# A minibinder against Treponema thiamine diphosphokinase

A methionine just past the end of an edge strand marked this site on thiamine diphosphokinase from Treponema, with helical surfaces on either side. The starting design was a 79-residue minibinder. All structures and outcomes here were computed, and no binding measurements contributed.

Target sequence: MKRALIITGGEYAPYEFVQYYLPAYDLLIAADSGLDTALQFGLVPDFVIGDMDSVKDNLFIQACDKTRTHLFPRDKDFTDTELAVTLAHQLGSDDLSIVGGGGGRADHFLYFMRLFAAPLSPRLWLYRHGLGYCFGEGCVTQQLCIGGVDNTSFSFFPVGDATDYSLSSEGLHWPLDGVPWHTHVSMSNRSSAPVVRVEAHRGRFLLFLSPLGRYTIDHHERGIACTHRT

Starting design: MRRDLDPDGNILFEVRRNKNGNIIIQIARLFREDGDWGIDPEDITSEVPKDATAEELKEAMEEALREYMERFEEERRRR

The two are predicted to dock like this:
Amino acid sequence: MKRALIITGGEYAPYEFVQYYLPAYDLLIAADSGLDTALQFGLVPDFVIGDMDSVKDNLFIQACDKTRTHLFPRDKDFTDTELAVTLAHQLGSDDLSIVGGGGGRADHFLYFMRLFAAPLSPRLWLYRHGLGYCFGEGCVTQQLCIGGVDNTSFSFFPVGDATDYSLSSEGLHWPLDGVPWHTHVSMSNRSSAPVVRVEAHRGRFLLFLSPLGRYTIDHHERGIACTHRT
Amino acid sequence: MRRDLDPDGNILFEVRRNKNGNIIIQIARLFREDGDWGIDPEDITSEVPKDATAEELKEAMEEALREYMERFEEERRRR
């Protein structure tokens, strides 16, 4: 398994959480303003992606100047994020994590969510206020076990274009069994147990956990049971 | 002569280390061929010491970009 870390613009998780969820990676790609974030983390990317206009502005390379931070075009980071995901796959990565992407316009957020509907979707998304985790059809795992969730909000969204969606759960206040995902989502669900278990039987789902925290997230690959990692 | 460039005109900085641990920054272009993406390195590089600061790295990337932009504008004018 070759792991890629993609750092893009927008509001991002503090580095301690990046280290917690992705202590090792094989490839680091910065998209536009993600370069400044990577350098602030003390990381030197393997690749930096930008378009000619964004790079000519000098702003995403030098965007530590407070008087110029509001001029940085956040919407371009989403386009270059798609290219970064593509580049990571071309370089042989099959486990992608994204840092950033928060705080943008709603239409850019909807566009960003298209990444998770792609055939090779990112698995983990870390932003300033929480994290996203993709599981189900076409993902490396169909099952998650999540601990450390005492004050955690769980939101589940169907993604992609599957003809049917089915998700079961243990340890949630509102059970997910039998939810009609074509017309519903599960927003602001909560744990009723120390560990929440979910399994996607059909379709693909994006799980959001809020706030950002040190969750234990274990996943089932074929033939591997859910376990907690410390 | 070269394969088609990325239609959006994206610039890629490839960052690697040489034998001495110094950092080499090379401009490259993303291109698309037969539905796959590729990397086409330019003959434009900058080298900075292995202990370069973040500011020095950004300055080196900016300098390489300026050289690339000068070549690009010069080629555009000749057409």

The binder's first strand paired with the target's backbone at Asp46, Val48 and Gly50. Its third strand reached the target helix bearing Leu83, Thr86, Leu87 and Gln90, while its own helix covered target Leu35, Leu39, Met52 and Val55. Each candidate added binder mutations to the working design, meaning the best so far, and was compared with it.

## W37L

W37L was predicted to bind better than the starting design and became the working design. On the binder's third strand, tryptophan had rested against target Leu83, Thr86 and Gln90. Leucine touched Thr86 and Leu87 and formed a backbone hydrogen bond to Gln90, while binder Ile39 lost contact with Leu87. The smaller side chain may have settled more easily against the helix in this particular design.

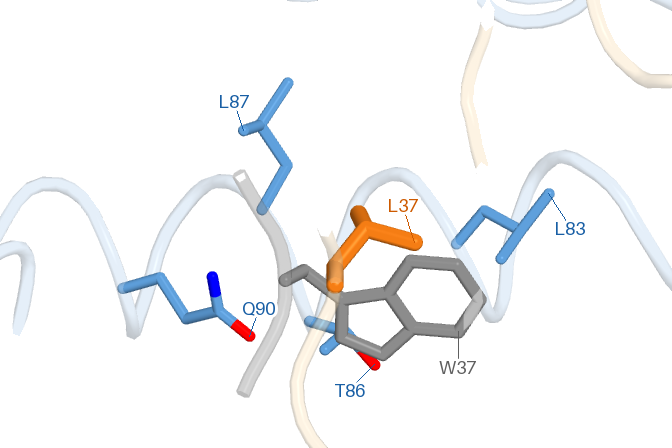
W37L beside target Leu83, Thr86, Leu87 and Gln90, with the old side chain gray, the new one orange and the target's residues blue. Each close-up shows one of several predicted models, with close polar atoms joined by dashes; some don't hold up in repeat predictions, and the text doesn't count them.

## M69A

M69A showed a large loss in computed affinity and was dropped. Methionine in the binder's helix had lain against target Met52, which alanine only grazed. Binder Leu37 also lost its hydrogen bond, though binder Ile39 gained target Phe47 and Leu87. A long nonpolar side chain was probably needed to cover Met52.

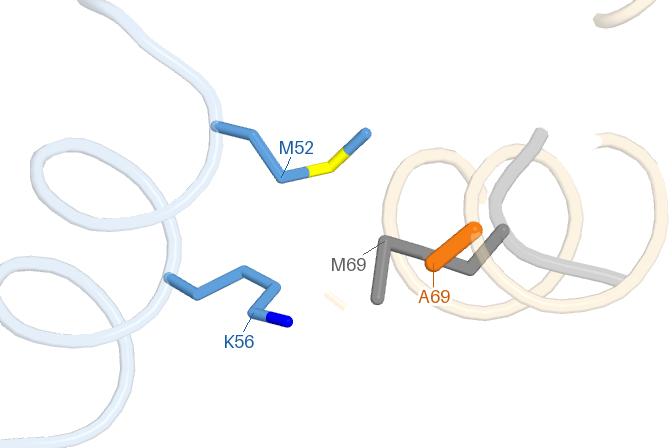
M69A with target Met52 and Lys56.

## I11N+F13Y+E62K

With I11N+F13Y+E62K, the binder's modelled hold was far weaker, and the candidate was set aside. Binder Ile11 and Phe13 had paired with target Gly50 and Val48. In the different pose that resulted, Asn11 brushed target Phe72 and Pro73, Tyr13 paired with target Leu71, and helix position 62 moved from target Phe60 to Met52. Adding polarity to the strand's nonpolar face may have disfavored the original pairing, but no mutation was isolated.

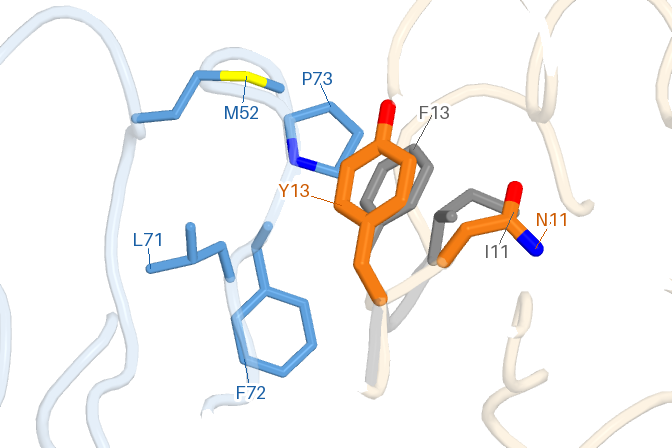
F13Y and I11N with target Met52, Leu71, Phe72 and Pro73, the old binder laid onto the new pose.

## D8N+M69Q

According to the prediction, D8N+M69Q bound far worse than the working design, which was retained. Binder loop position 8 only skimmed target Asp51 before and after, and Gln69 still reached target Met52, but the pose shifted. A polar amide may be a poor partner for methionine, although D8N could have contributed.

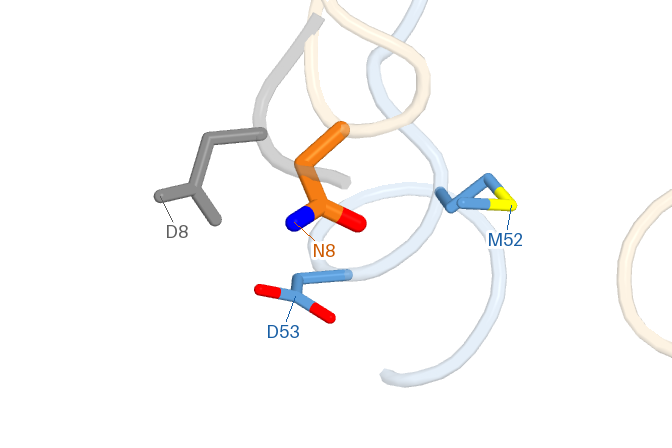
D8N with target Met52 and Asp53.

## K58A+M61I

K58A+M61I produced a large predicted loss in binding and was not kept. In the binder's helix, Lys58 had formed a salt bridge with target Asp36 and touched Leu39 and Leu59, while Met61 met target Leu35 and Leu59. The candidate could not be placed reliably. Alanine removed charge and reach, and β-branched isoleucine is shorter and stiffer than methionine, so either could have been responsible.

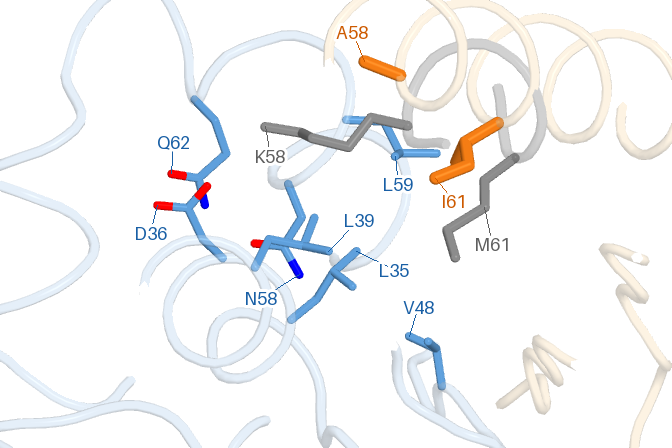
K58A+M61I laid onto the earlier pose, with target residues including Leu35, Asp36, Leu39 and Leu59.

## P7M+N10I+E62R

P7M+N10I+E62R came out ahead in the prediction and was carried forward. On the binder's first strand, Ile10 gave up asparagine's hydrogen bond to target Asp80, kept Leu83 and gained Asp51. In the helix, Arg62 kept glutamate's contact with target Phe60 and also touched Leu59, hydrogen-bonding to its backbone. Loop position 7 traded a faint contact with target Met52 for one with Leu83, and binder Met69 gained target Lys56. Isoleucine's nonpolar surface and arginine's reach were both plausible contributors, but their shares could not be separated.

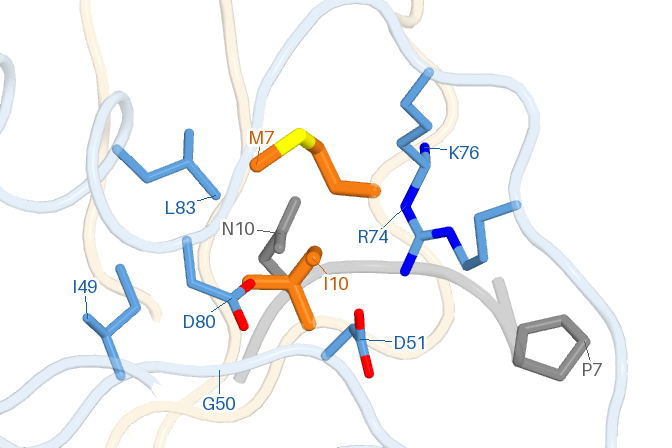
N10I and P7M with target residues including Asp51, Asp80 and Leu83.

## I11L+Y68M+E73T

I11L+Y68M+E73T lost predicted affinity and was discarded. Binder Leu11 preserved isoleucine's pairing with target Gly50 and contact with Met52. In the helix, Met68 failed to maintain tyrosine's contact with Met52, and position 73 had no lasting partner either way. Binder Leu65 and Met69 also lost target Val55 and Lys56, respectively. Removing the ring may have loosened the helix's fit, though this was not tested alone.

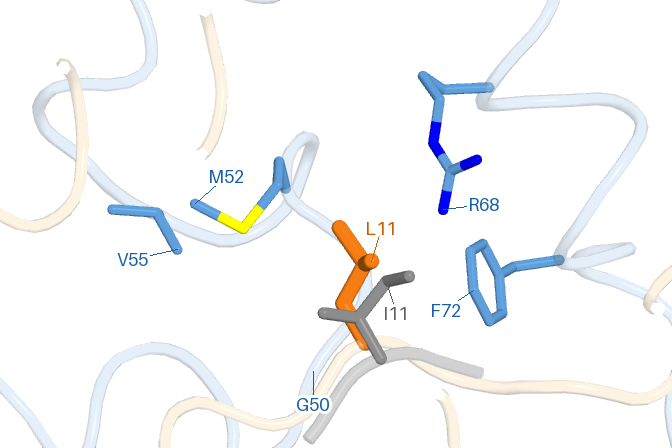
I11L with target residues including Gly50, Met52 and Val55.

## L37W

In the L37W candidate, the computed hold on the target was essentially unchanged, and leucine stayed. The restored tryptophan kept target Thr86 and the backbone bond to Gln90, exchanging Leu83 and Leu87 for contact with Phe78 and Gln90. Binder Leu12 and Ile39 picked up Leu87, while binder Leu30 and Leu65 lost target Ile49 and Val55. Leucine's earlier advantage therefore seemed to depend on the surrounding design.

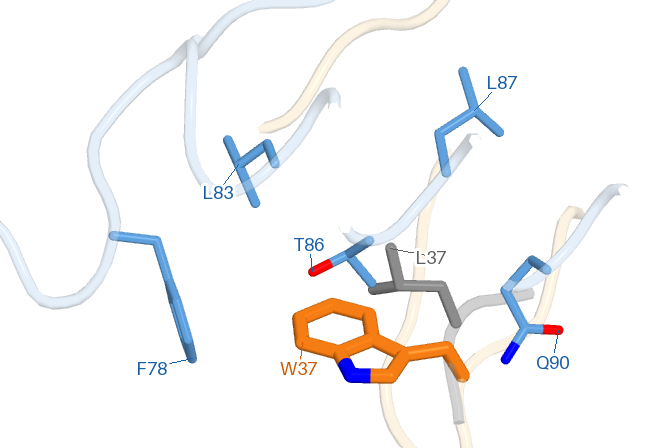
L37W with target Phe78, Leu83, Thr86, Leu87 and Gln90.

## R32L+A54P

The prediction had R32L+A54P binding better, and it became the working design. On the binder's second strand, arginine had grazed target Leu83, whereas leucine had no persistent partner. In the helix, Pro54 met target Leu39 as alanine had. Binder Ile39 gained target Leu87 and binder Lys58 gained target Leu35, while contacts with target Asp51 and Leu59 were lost. These changes did not clearly explain the gain, though proline may have steadied the start of the helix.

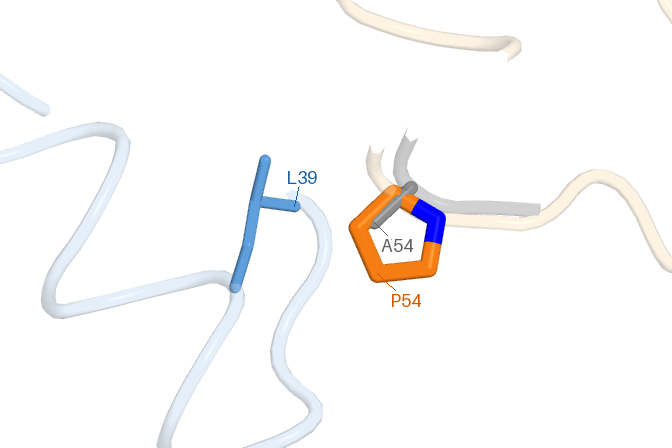
A54P against target Leu39.

## R3E+F13M+E14D

R3E+F13M+E14D produced a steep drop in predicted binding and was dropped. Binder Arg3, in a loop, had made no lasting contact, but Phe13 had paired with and leaned on target Val48, and Glu14 had lain against target Phe47. No dependable pose emerged. Losing the ring and introducing aspartate, a poor strand former, may together have undermined the pairing.

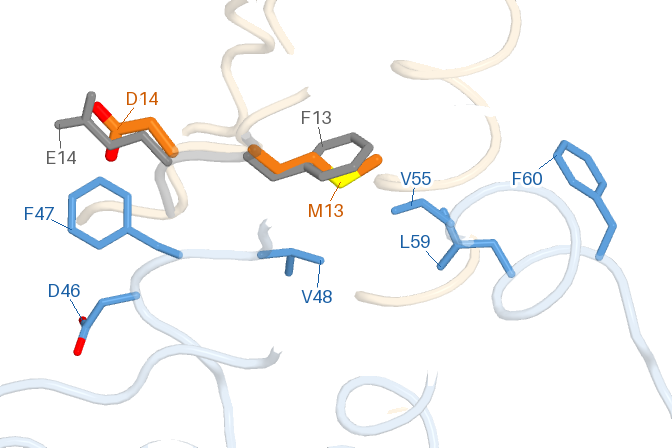
F13M and E14D with target residues including Asp46, Phe47 and Val48.

## G9S+L12K+L37F

G9S+L12K+L37F was computed to be far worse and was not adopted. Binder Gly9 had hydrogen-bonded to the backbone of target Met52, Leu12 had covered target Phe47 and Ile49, and Leu37 had met target Thr86 and Leu87. The candidate's placement was uncertain. Lysine would bring charge to a nonpolar patch and serine could restrict the loop, while a ring at 37 was less suspect because tryptophan had been tolerated.

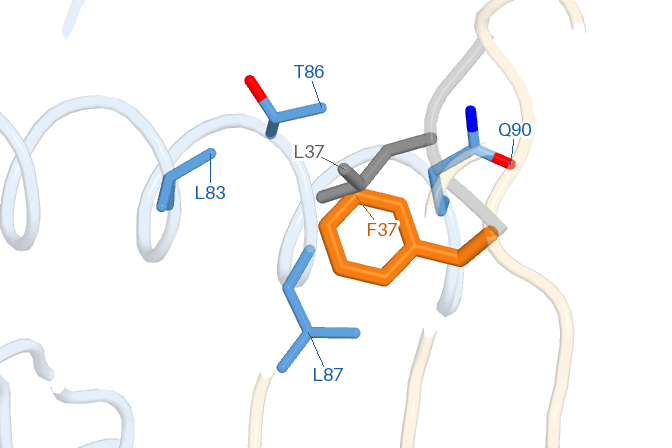
L37F with target Leu83, Thr86, Leu87 and Gln90.

## L12Q

L12Q showed a large fall in modelled affinity, leaving the working design in place. Leucine on the binder's first strand had covered target Phe47 and Ile49, and with glutamine no trustworthy pose was found. Since the side chains are of similar size, polarity was the likely problem: these target side chains offer an amide no hydrogen-bond partners.

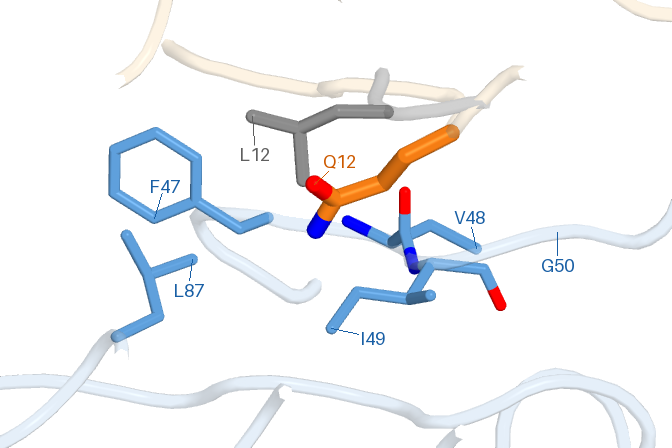
L12Q laid onto the earlier pose, with target residues including Phe47, Ile49 and Leu87.

## L12V+V15I

With L12V+V15I, the predicted hold was about the same, and neither mutation was kept. Binder Val12 retained target Ile49 but lost Phe47, which binder Ile39 took up in place of Leu87. Binder Ile15 kept the backbone bond to target Asp46 without valine's additional contact there. A smaller nonpolar residue at 12 seemed tolerable, perhaps because neighbors compensated.

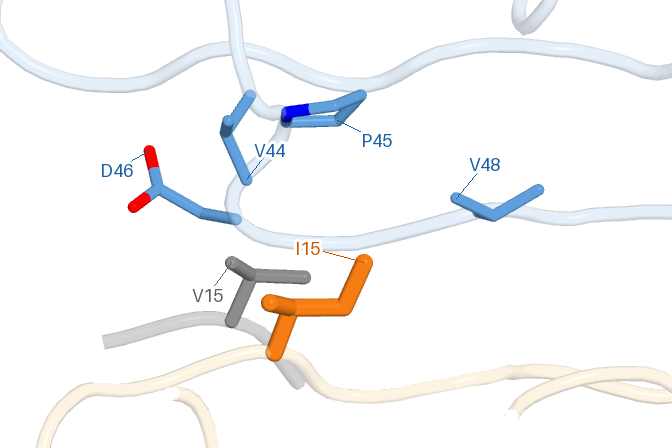
V15I with target Val44, Pro45, Asp46 and Val48.

## F13I+D36Q

F13I+D36Q was predicted to bind worse than the working design and was set aside. Binder Ile13 preserved backbone pairing with target Val48 but lost the ring's contact with it. Position 36, on the binder's third strand, only brushed target Gln90 in either form. Smaller gains and losses occurred elsewhere, but the missing ring was the likelier cause.

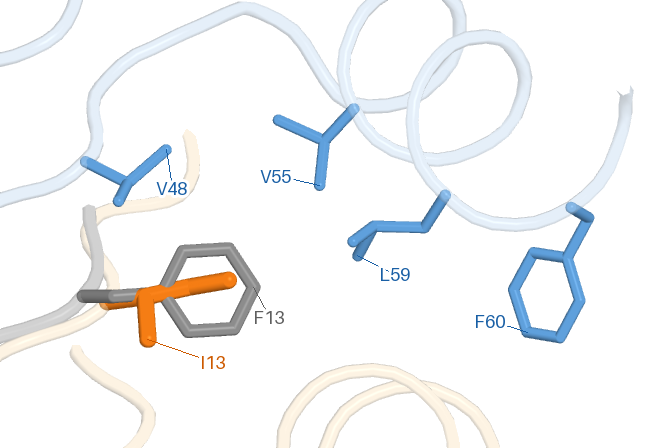
F13I with target Val48, Val55, Leu59 and Phe60.

## L12Y

L12Y caused a large loss in computed binding and was discarded. Tyrosine kept leucine's contacts with target Phe47 and Ile49 and added Leu87, while binder Leu65 moved from target Val55 to Phe60. The contacts alone did not explain the loss. The bulky ring or its hydroxyl may have fitted poorly in this nonpolar patch.

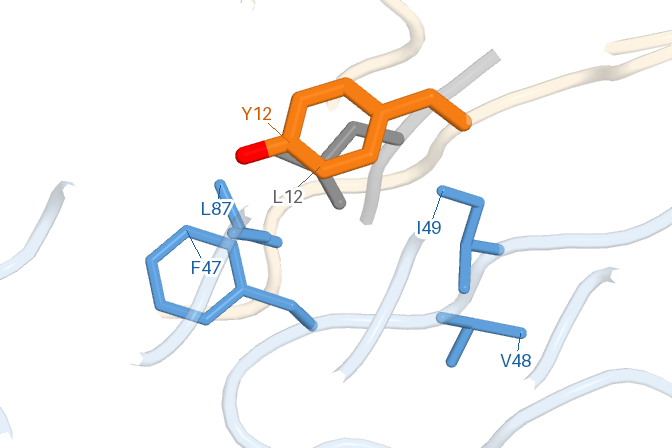
L12Y with target Phe47, Val48, Ile49 and Leu87.

## V15I+D36Q

V15I+D36Q was about equivalent in the prediction and was not carried forward. Binder Ile15 matched valine's pairing and contact with target Asp46, and binder Gln36 lay more fully against target Gln90 than aspartate had. Binder Ile39 and Met61 gained target Phe47 and Val48, respectively, without evident benefit. The tolerance of D36Q here pointed further toward F13I as the source of that pair's loss.

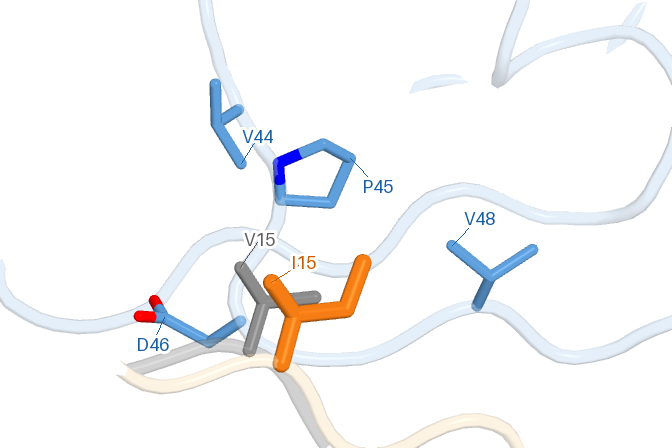
V15I with target Val44, Pro45, Asp46 and Val48.

## The final design

The best design combined W37L, P7M+N10I+E62R and R32L+A54P. It was predicted to bind far better than the start, with a confidently modelled interface.

Final design: MRRDLDMDGIILFEVRRNKNGNIIIQIARLFLEDGDLGIDPEDITSEVPKDATPEELKEAMREALREYMERFEEERRRR

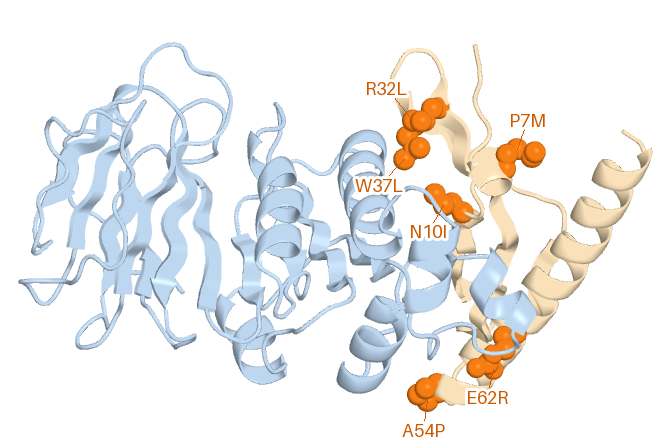
The whole final complex, with the target pale blue, the binder pale orange and the side chains that differ from the start as orange spheres.

## What the target wants

The predictions favored a binder strand paired with target Asp46, Val48 and Gly50, preceded by Gly9 bonding to the backbone of target Met52. Binder position 12 called for a modest aliphatic side chain over target Phe47 and Ile49, with leucine retained and valine apparently tolerated. Phenylalanine was favored at 13, against target Val48, although its replacements always came with other mutations.

Around target Met52, the predictions favored hydrophobic cover from binder Ile11, Leu65, Tyr68 and Met69, with the clearest evidence for a long side chain at 69. Binder Lys58 and Met61 appeared worth keeping together opposite target Asp36 and Leu35. Ile10, Pro54 and Arg62 were supported only within their groups of mutations. Binder position 37 accepted leucine or tryptophan against target Thr86, and 15 and 36 tolerated the conservative changes tried.

The predictions argued against glutamine or tyrosine at binder position 12 and against trimming 69 to alanine. Less directly, they disfavored polar replacements on the strand's nonpolar face or beside target Met52, and removing the rings at binder positions 13 and 68.